Side-chain recognition between a minibinder and an M28 family peptidase

An arginine projects from a helix of the target, an M28 family peptidase, offering a partner both a charged tip and a long aliphatic stem. The starting design, a minibinder of 69 residues, meets it with two helices and the loop between them.

Target sequence: MNNSARFATVINCMDGRTQLPIINYMRTKFNVDYVDNITEPGPVKVIAEQSNDFQLRSIQQRVMISQDKHGSKHLALVAHYDCTGNHVEKNKQIEQLRKSLETIRLWGFKGMIVGLWVNENWQVEEITFNR

Starting binder sequence: NNDEGATDEQALDLLNAFIQEALSSESPPAVAFWRELLRIYARYEEGRITPGEMRRELRAAYRRYRAAQ

Predicted complex (target, then binder):
């Protein structure tokens, strides 16, 4: 692997409207060159519900590849406005995001883990949890 | 006793290696091993076990996994 390149990791929705906003945000926010993109339809629902071990194991494996092969030190999980894969209101998506971030911390990622919201204007907001 | 002297980094490196091995197989024993690893780490993250205790538990889980192969 090219040791001069810097990578971050994102678990994002398949929804194409979120892709460039998230990639651009993460490159700037974390001062990285590339973002490893892991997609699922409605990923905050998938991870929060934990109902499909195969799907969860696959996501975790890709996160670990990003860390171990690319040296990623930042992981973002994305929820977004008008998510087809997760037809719930924003407040519910934010709770799913919180639960999912707690779950991801148990996957062995050693870097920073953050939650992001892509709003109705397709702009990225960082979600902070005070607990 | 070596487990009692384990650093957080040593215990976490072992966890990550075992997670990668568990994820390399779709067999029922590998899935069960994976679940056990996550439960062990959850207790470590909650502060309920030390790095040394975690390393000991990880190794015990691995022995059970290998025996089930």
């Amino acid at each position: 692997m090219n040791n001069s390149a810097r990578f971050a990791t994102v678990i994002n929705c398949m929804d194409g409207r979120t892709q460039l906003p998230i990639i651009n945000y993460m490159r700037t926010k974390f001062n990285v060159d590339y973002v490893d993109n892991i997609t699922e339809p409605g990923p905050v629902k998938v991870i929060a519900e934990q109902s499909n071990d195969f799907q969860l194991r696959s996501i975790q494996q890709r996160v670990m590849i990003s860390q171990d092969k690319h040296g990623s030190k930042h992981l973002a999980l994305v929820a977004h406005y008008d998510c087809t894969g997760n037809h719930v209101e924003k407040n519910k998506q934010i709770e799913q995001l919180r639960k999912s971030l707690e779950t991801i911390r148990l996957w062995g990622f050693k870097g920073m883990i953050v939650g992001l919201w892509v709003n109705e204007n397709w702009q990225v907001e960082e979600i902070t949890f005070n607990r | 006793n070596n487990d009692e002297g384990a650093t957080d980094e040593q215990a976490l490196d072992l966890l990550n290696a075992f997670i990668q091995e568990a994820l390399s197989s779709e067999s029922p024993p590998a899935v069960a091993f994976w679940r056990e690893l996550l439960r062990i780490y959850a207790r470590y993250e909650e502060g309920r076990i030390t790095p040394g205790e975690m390393r000991r538990e990880l190794r015990a889980a691995y022995r059970r996994y290998r025996a089930a192969q």

That arginine is R57. Its helix also presents D53, L56, Q60, Q61, M64 and D68, while another target helix presents R105, L106 and W107. Each round makes one or more replacements in the binder and compares the variant with the running best, initially the starting design. Every structure, gain, loss and tie described here is computed rather than measured.

Round 1. W34→D/R35→D alters neighbors on binder helix 2. W34 lies against target D53, L56 and R57 and hydrogen-bonds to Q60, while R35 forms a salt bridge with target D53. The variant, set against the running best, is predicted to be a weaker binder. Its position on the target is uncertain. Lost aromatic packing and repulsion from D53 are both plausible causes, but the replacements cannot be judged separately.

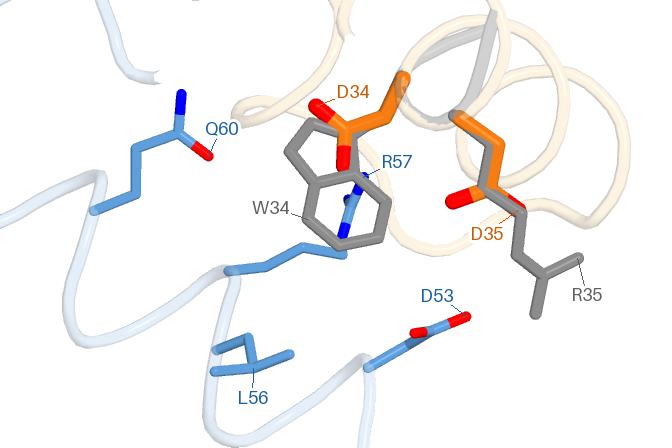
W34→D/R35→D, with old side chains in gray, new ones in orange, and target D53, L56, R57 and Q60 in blue. The close-ups each come from a single predicted structure, whose polar contacts are dashed; a bond that most other predictions lack is treated as absent in the text.

Round 2. E45→Q replaces a helix 2 glutamate that rests against target L106. Here is the computed call: binding is down. No reliable arrangement of the complex emerges. Glutamine keeps nearly the same shape, which suggests that the negative charge matters, perhaps because target R105 is nearby.

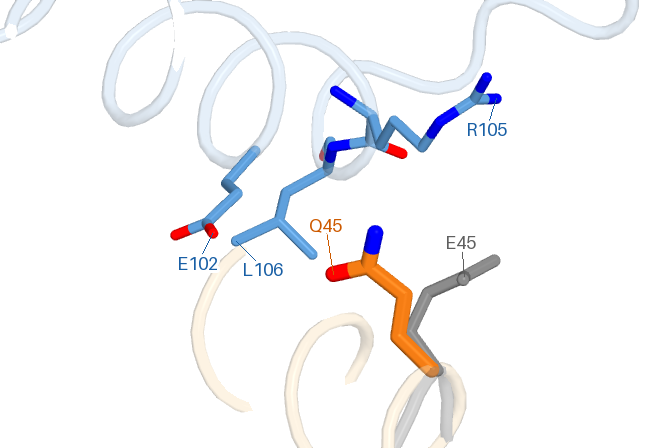
E45→Q beside target E102, R105 and L106.

Round 3. W34→Y exchanges the binder ring that covers target D53, L56 and R57 and hydrogen-bonds to Q60. Carrying W34→Y, the modelled complex appears far less stable than the running best. The tyrosine's contacts are unresolved, but its smaller ring probably cannot reproduce the indole's combination of breadth and hydrogen-bond geometry. The contacts do not explain why this costs more than the double replacement of round 1.

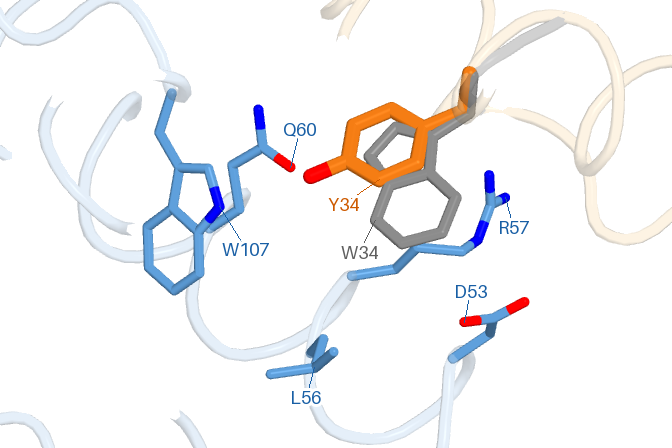
W34→Y among target D53, L56, R57, Q60 and W107.

Round 4. Q20→R/S25→Q changes a helix 1 glutamine that grazes target M64 and D68, and a loop serine whose backbone hydrogen-bonds to target R57. Against the running best, the pair likely wins on predicted binding and is carried forward. Binder R20 now lies against target D68 and forms a salt bridge with it, while Q25 keeps the backbone bond. The new charge pair is the more visible explanation, although neither replacement is tested alone.

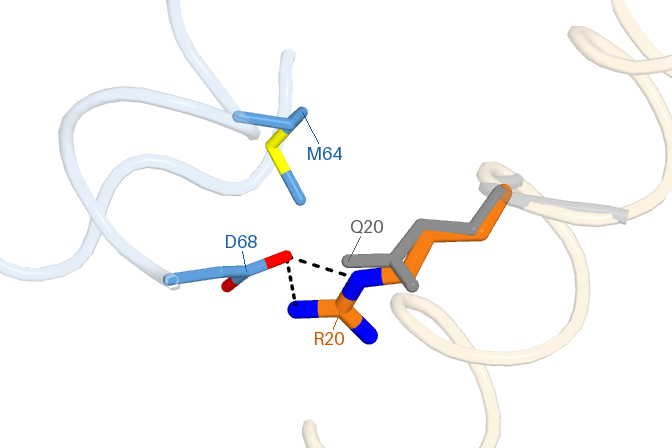
Q20→R with target M64 and D68.

Round 5. L23→Q puts an amide in place of the helix 1 leucine nestled among target R57, Q60 and Q61. The L23→Q variant, set against the running best, is predicted to be a much weaker binder. It cannot be placed with confidence. These target residues have polar tips, but their methylene stems presumably make a nonpolar seat that suits leucine better than an amide, which is costly to take out of water.

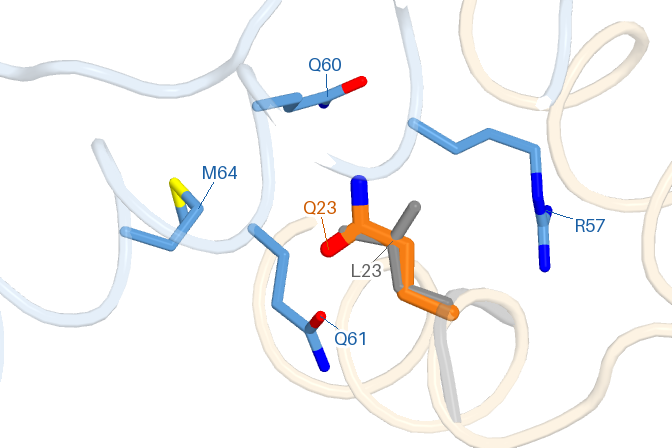
L23→Q amid target R57, Q60, Q61 and M64.

Round 6. N2→D adds a negative charge near the binder's amino terminus, where the asparagine has no lasting contact with the target. Here is the call for N2→D: predicted binding is flat. The aspartate finds no regular partner either, as expected of a position outside the interface. The running best keeps N2.

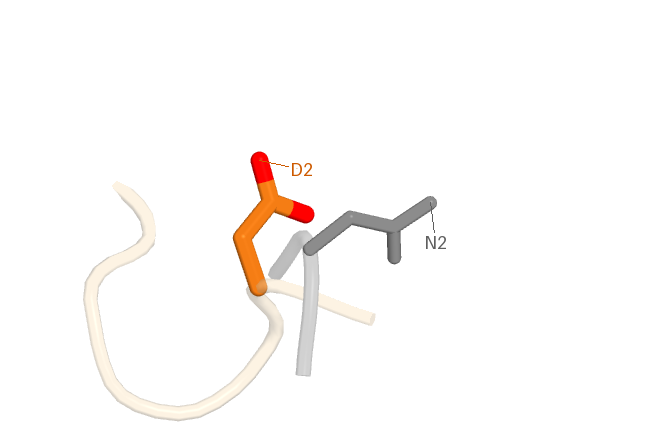
N2→D, with no target residue near enough to be drawn.

Round 7. E26→Y replaces a binder loop glutamate that forms a salt bridge with target R57. Carrying E26→Y, the computed complex appears less stable than the running best. Where the tyrosine would settle is unclear. An aromatic ring can stack against arginine, but here that possibility seems a poor trade for an opposite charge.

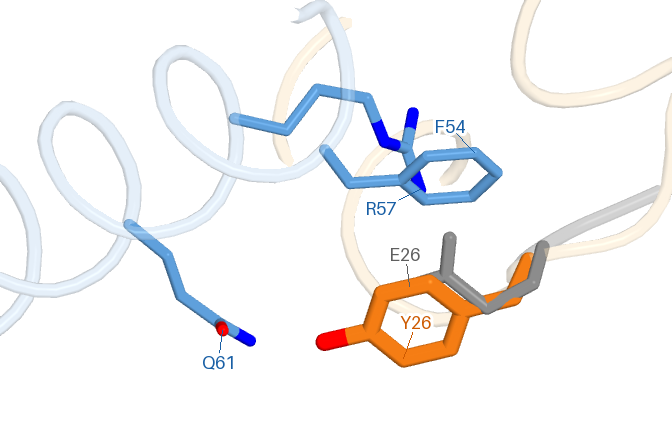
E26→Y near target F54, R57 and Q61.

Round 8. L38→Q changes a helix 2 leucine in light contact with target Q60, L106 and W107. Against the running best, L38→Q likely loses on modelled binding. The model offers no dependable contacts for the glutamine. Even a glancing leucine may help complete the nonpolar surface facing target L106 and W107, or support the packing of the binder's own helices.

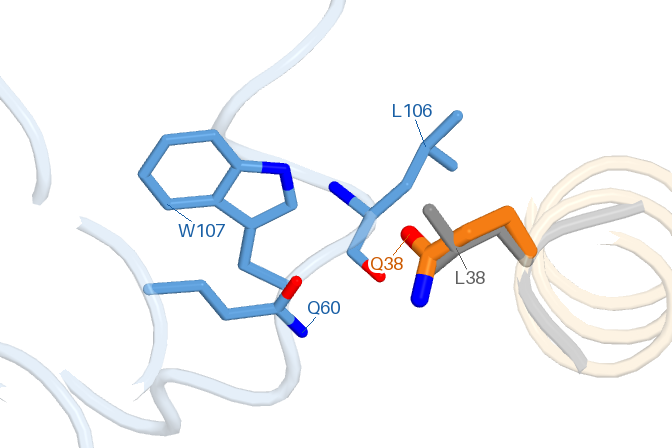
L38→Q facing target Q60, L106 and W107.

Round 9. R20→K/A30→L changes the binder arginine paired with target D68 and a helix 2 alanine that brushes target R57. This variant, set against the running best, is expected to be a far weaker binder. Its bound geometry is undetermined. Lysine keeps the charge but may lack the reach and forked hydrogen bonding of arginine, and leucine may crowd the surroundings of R57. Either or both could be responsible.

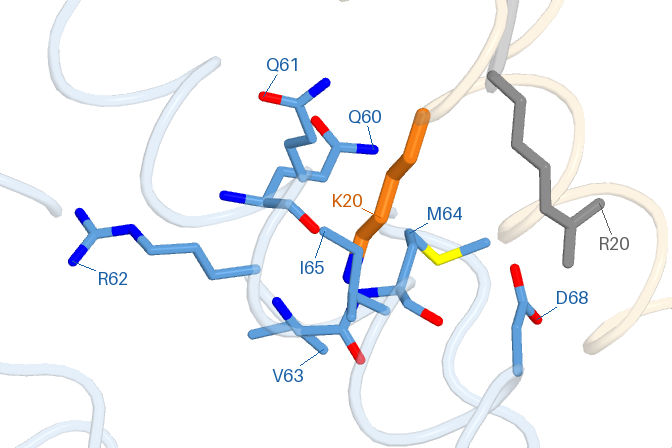
R20→K along the target helix bearing Q60, Q61, M64 and D68.

Round 10. E45→F sets an aromatic ring where the binder's glutamate leans on target L106. Here is the modelled call for E45→F: binding is down. No trustworthy placement results. A neighboring leucine might seem to invite phenylalanine, yet both this ring and the glutamine of round 2 fall short, pointing to the missing carboxylate as their shared problem.

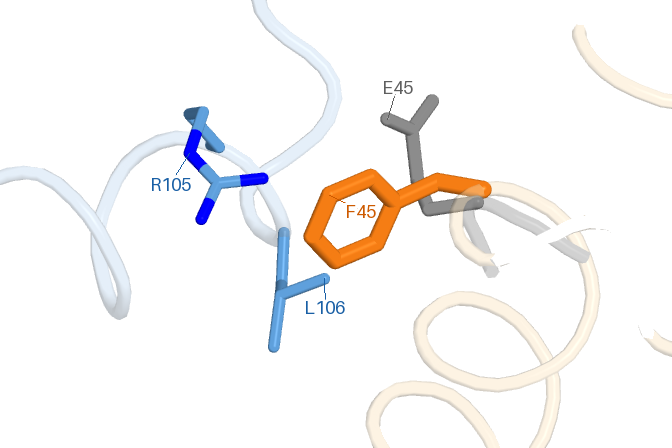
E45→F next to target R105 and L106.

Round 11. L23→M keeps a hydrophobic side chain at the binder position that meets target R57, Q60 and Q61. Carrying L23→M, the predicted complex appears much less stable than the running best. The methionine's contacts cannot be assigned. Hydrophobicity alone seems insufficient: like glutamine, methionine is unbranched at its gamma carbon and more flexible, and it may fill this seat less snugly than leucine.

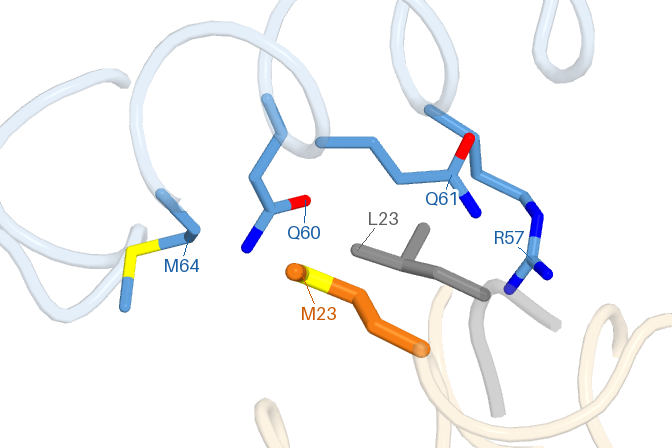
L23→M with target R57, Q60, Q61 and M64.

Round 12. A22→D/A42→W replaces two binder alanines. A22, on helix 1, hydrogen-bonds through its backbone to target R57, and A42, on helix 2, sits against target L106. Against the running best, the pair likely loses heavily on predicted binding. The partners adopt no well-defined arrangement. Tryptophan may be too bulky for a close approach to L106, and aspartate may unsettle helix 1, but the loss cannot be assigned to either alone.

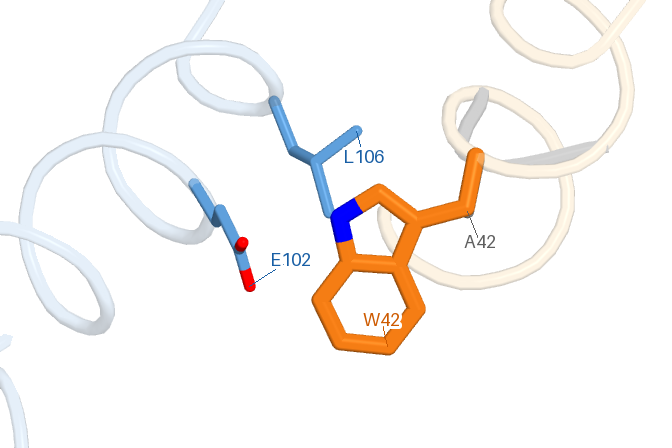
A42→W beside target E102 and L106.

Round 13. L38→V shortens the binder side chain that skims target Q60, L106 and W107. The L38→V variant, set against the running best, is computed to be a weaker binder. How it docks remains uncertain. Valine is nonpolar but reaches less far and favors helices less. Taken with round 8, this suggests that the position needs both leucine's length and its hydrocarbon character.

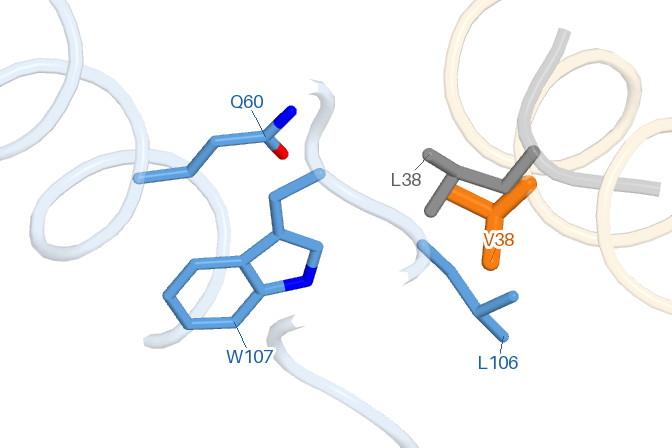
L38→V opposite target Q60, L106 and W107.

Round 14. L23→Y brings a large ring to the place where the binder's leucine fits against target R57, Q60 and Q61. Here is the call for L23→Y: predicted binding is sharply down. The ring has no convincing modelled position. With polar, flexible and aromatic alternatives all faring badly, a close match to leucine's shape is the simplest interpretation.

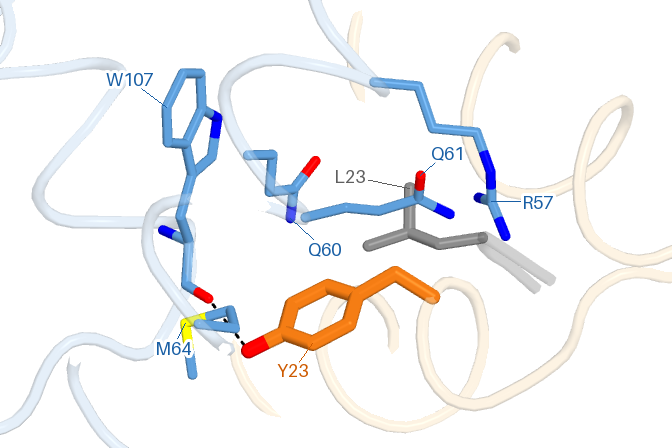
L23→Y among target R57, Q60, Q61, M64 and W107.

Round 15. Y41→R replaces a helix 2 tyrosine that lies against target L106. Carrying Y41→R, the modelled complex appears far more stable than the running best, and the replacement is kept. Binder R41 retains the contact with L106 and adds a hydrogen bond to the backbone of target R105. Carbonyls near the end of a helix often lack partners within it, so arginine probably supplies a welcome donor while its stem takes over the packing.

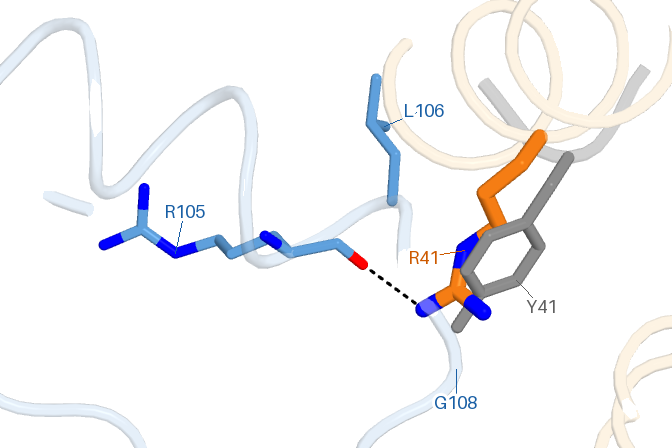
Y41→R with target R105, L106 and G108.

Round 16. L15→H changes a helix 1 leucine that has no persistent target contact. Against the running best, L15→H likely wins on computed binding and is carried forward. The histidine only just reaches target L106, which hardly explains the gain. A more polar side chain may simply suit the rim of the interface.

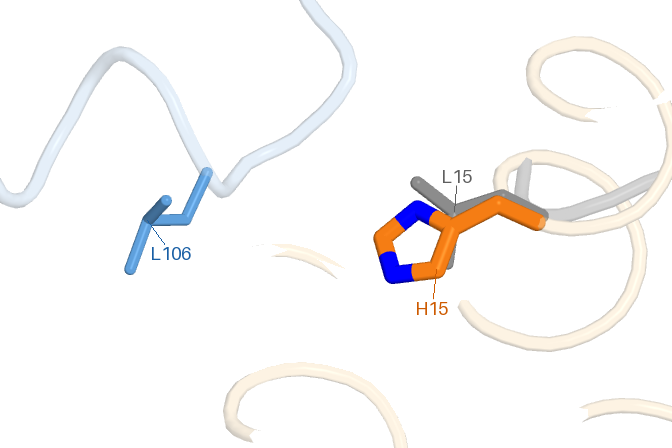
L15→H near target L106.

The best design overall carries L15→H/Q20→R/S25→Q/Y41→R. It is predicted to bind far better than the starting design, and its interface is modelled with confidence.

Final binder sequence: NNDEGATDEQALDLHNAFIREALSQESPPAVAFWRELLRIRARYEEGRITPGEMRRELRAAYRRYRAAQ

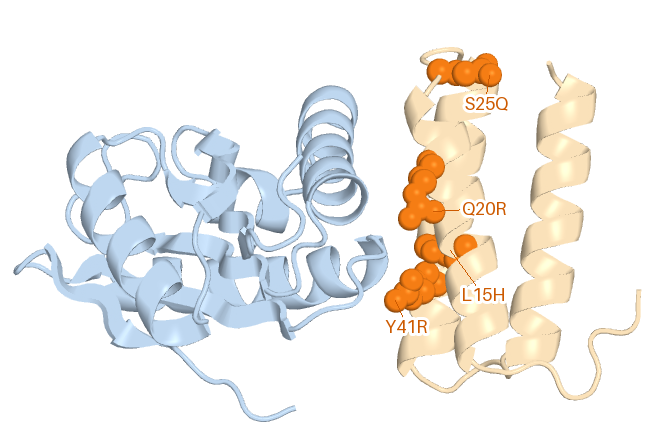
The whole final complex, with the target in pale blue, the binder in pale orange, and side chains that differ from the start as orange spheres.

The predictions favor a binder that surrounds target R57 and engages both its stem and its charge. Binder L23, V31 and W34 pack against it, the backbones of A22 and Q25 hydrogen-bond to it, and E26 supplies a counter-charge. Leucine at 23 and tryptophan at 34 appear especially demanding, since even methionine at the first or tyrosine at the second brings a large predicted loss.

Around this center, the favored design matches the target's charges: binder R20 pairs with target D68, R35 with D53, E45 with R105, and D13 with K110. Single replacements support keeping the acids at binder positions 26 and 45, whereas the arginines at 20 and 35 are tested only alongside other changes. Binder D13 is untested, as are V31 and N16, the last of which touches target M64 and hydrogen-bonds to the backbone of target G108.

Target L106 forms a second center, enclosed by binder L38, R41, A42 and E45. Here the predictions favor leucine at 38, an arginine at 41 that can both pack and reach the target's backbone, and histidine nearby at 15. They weigh against reshaping L23 or W34, shortening L38 or making it polar, and removing the charge of E26 or E45. Less certainly, because the evidence comes from paired replacements, they also discourage lysine at 20, acids at 22 and 35, and added bulk at 30 and 42.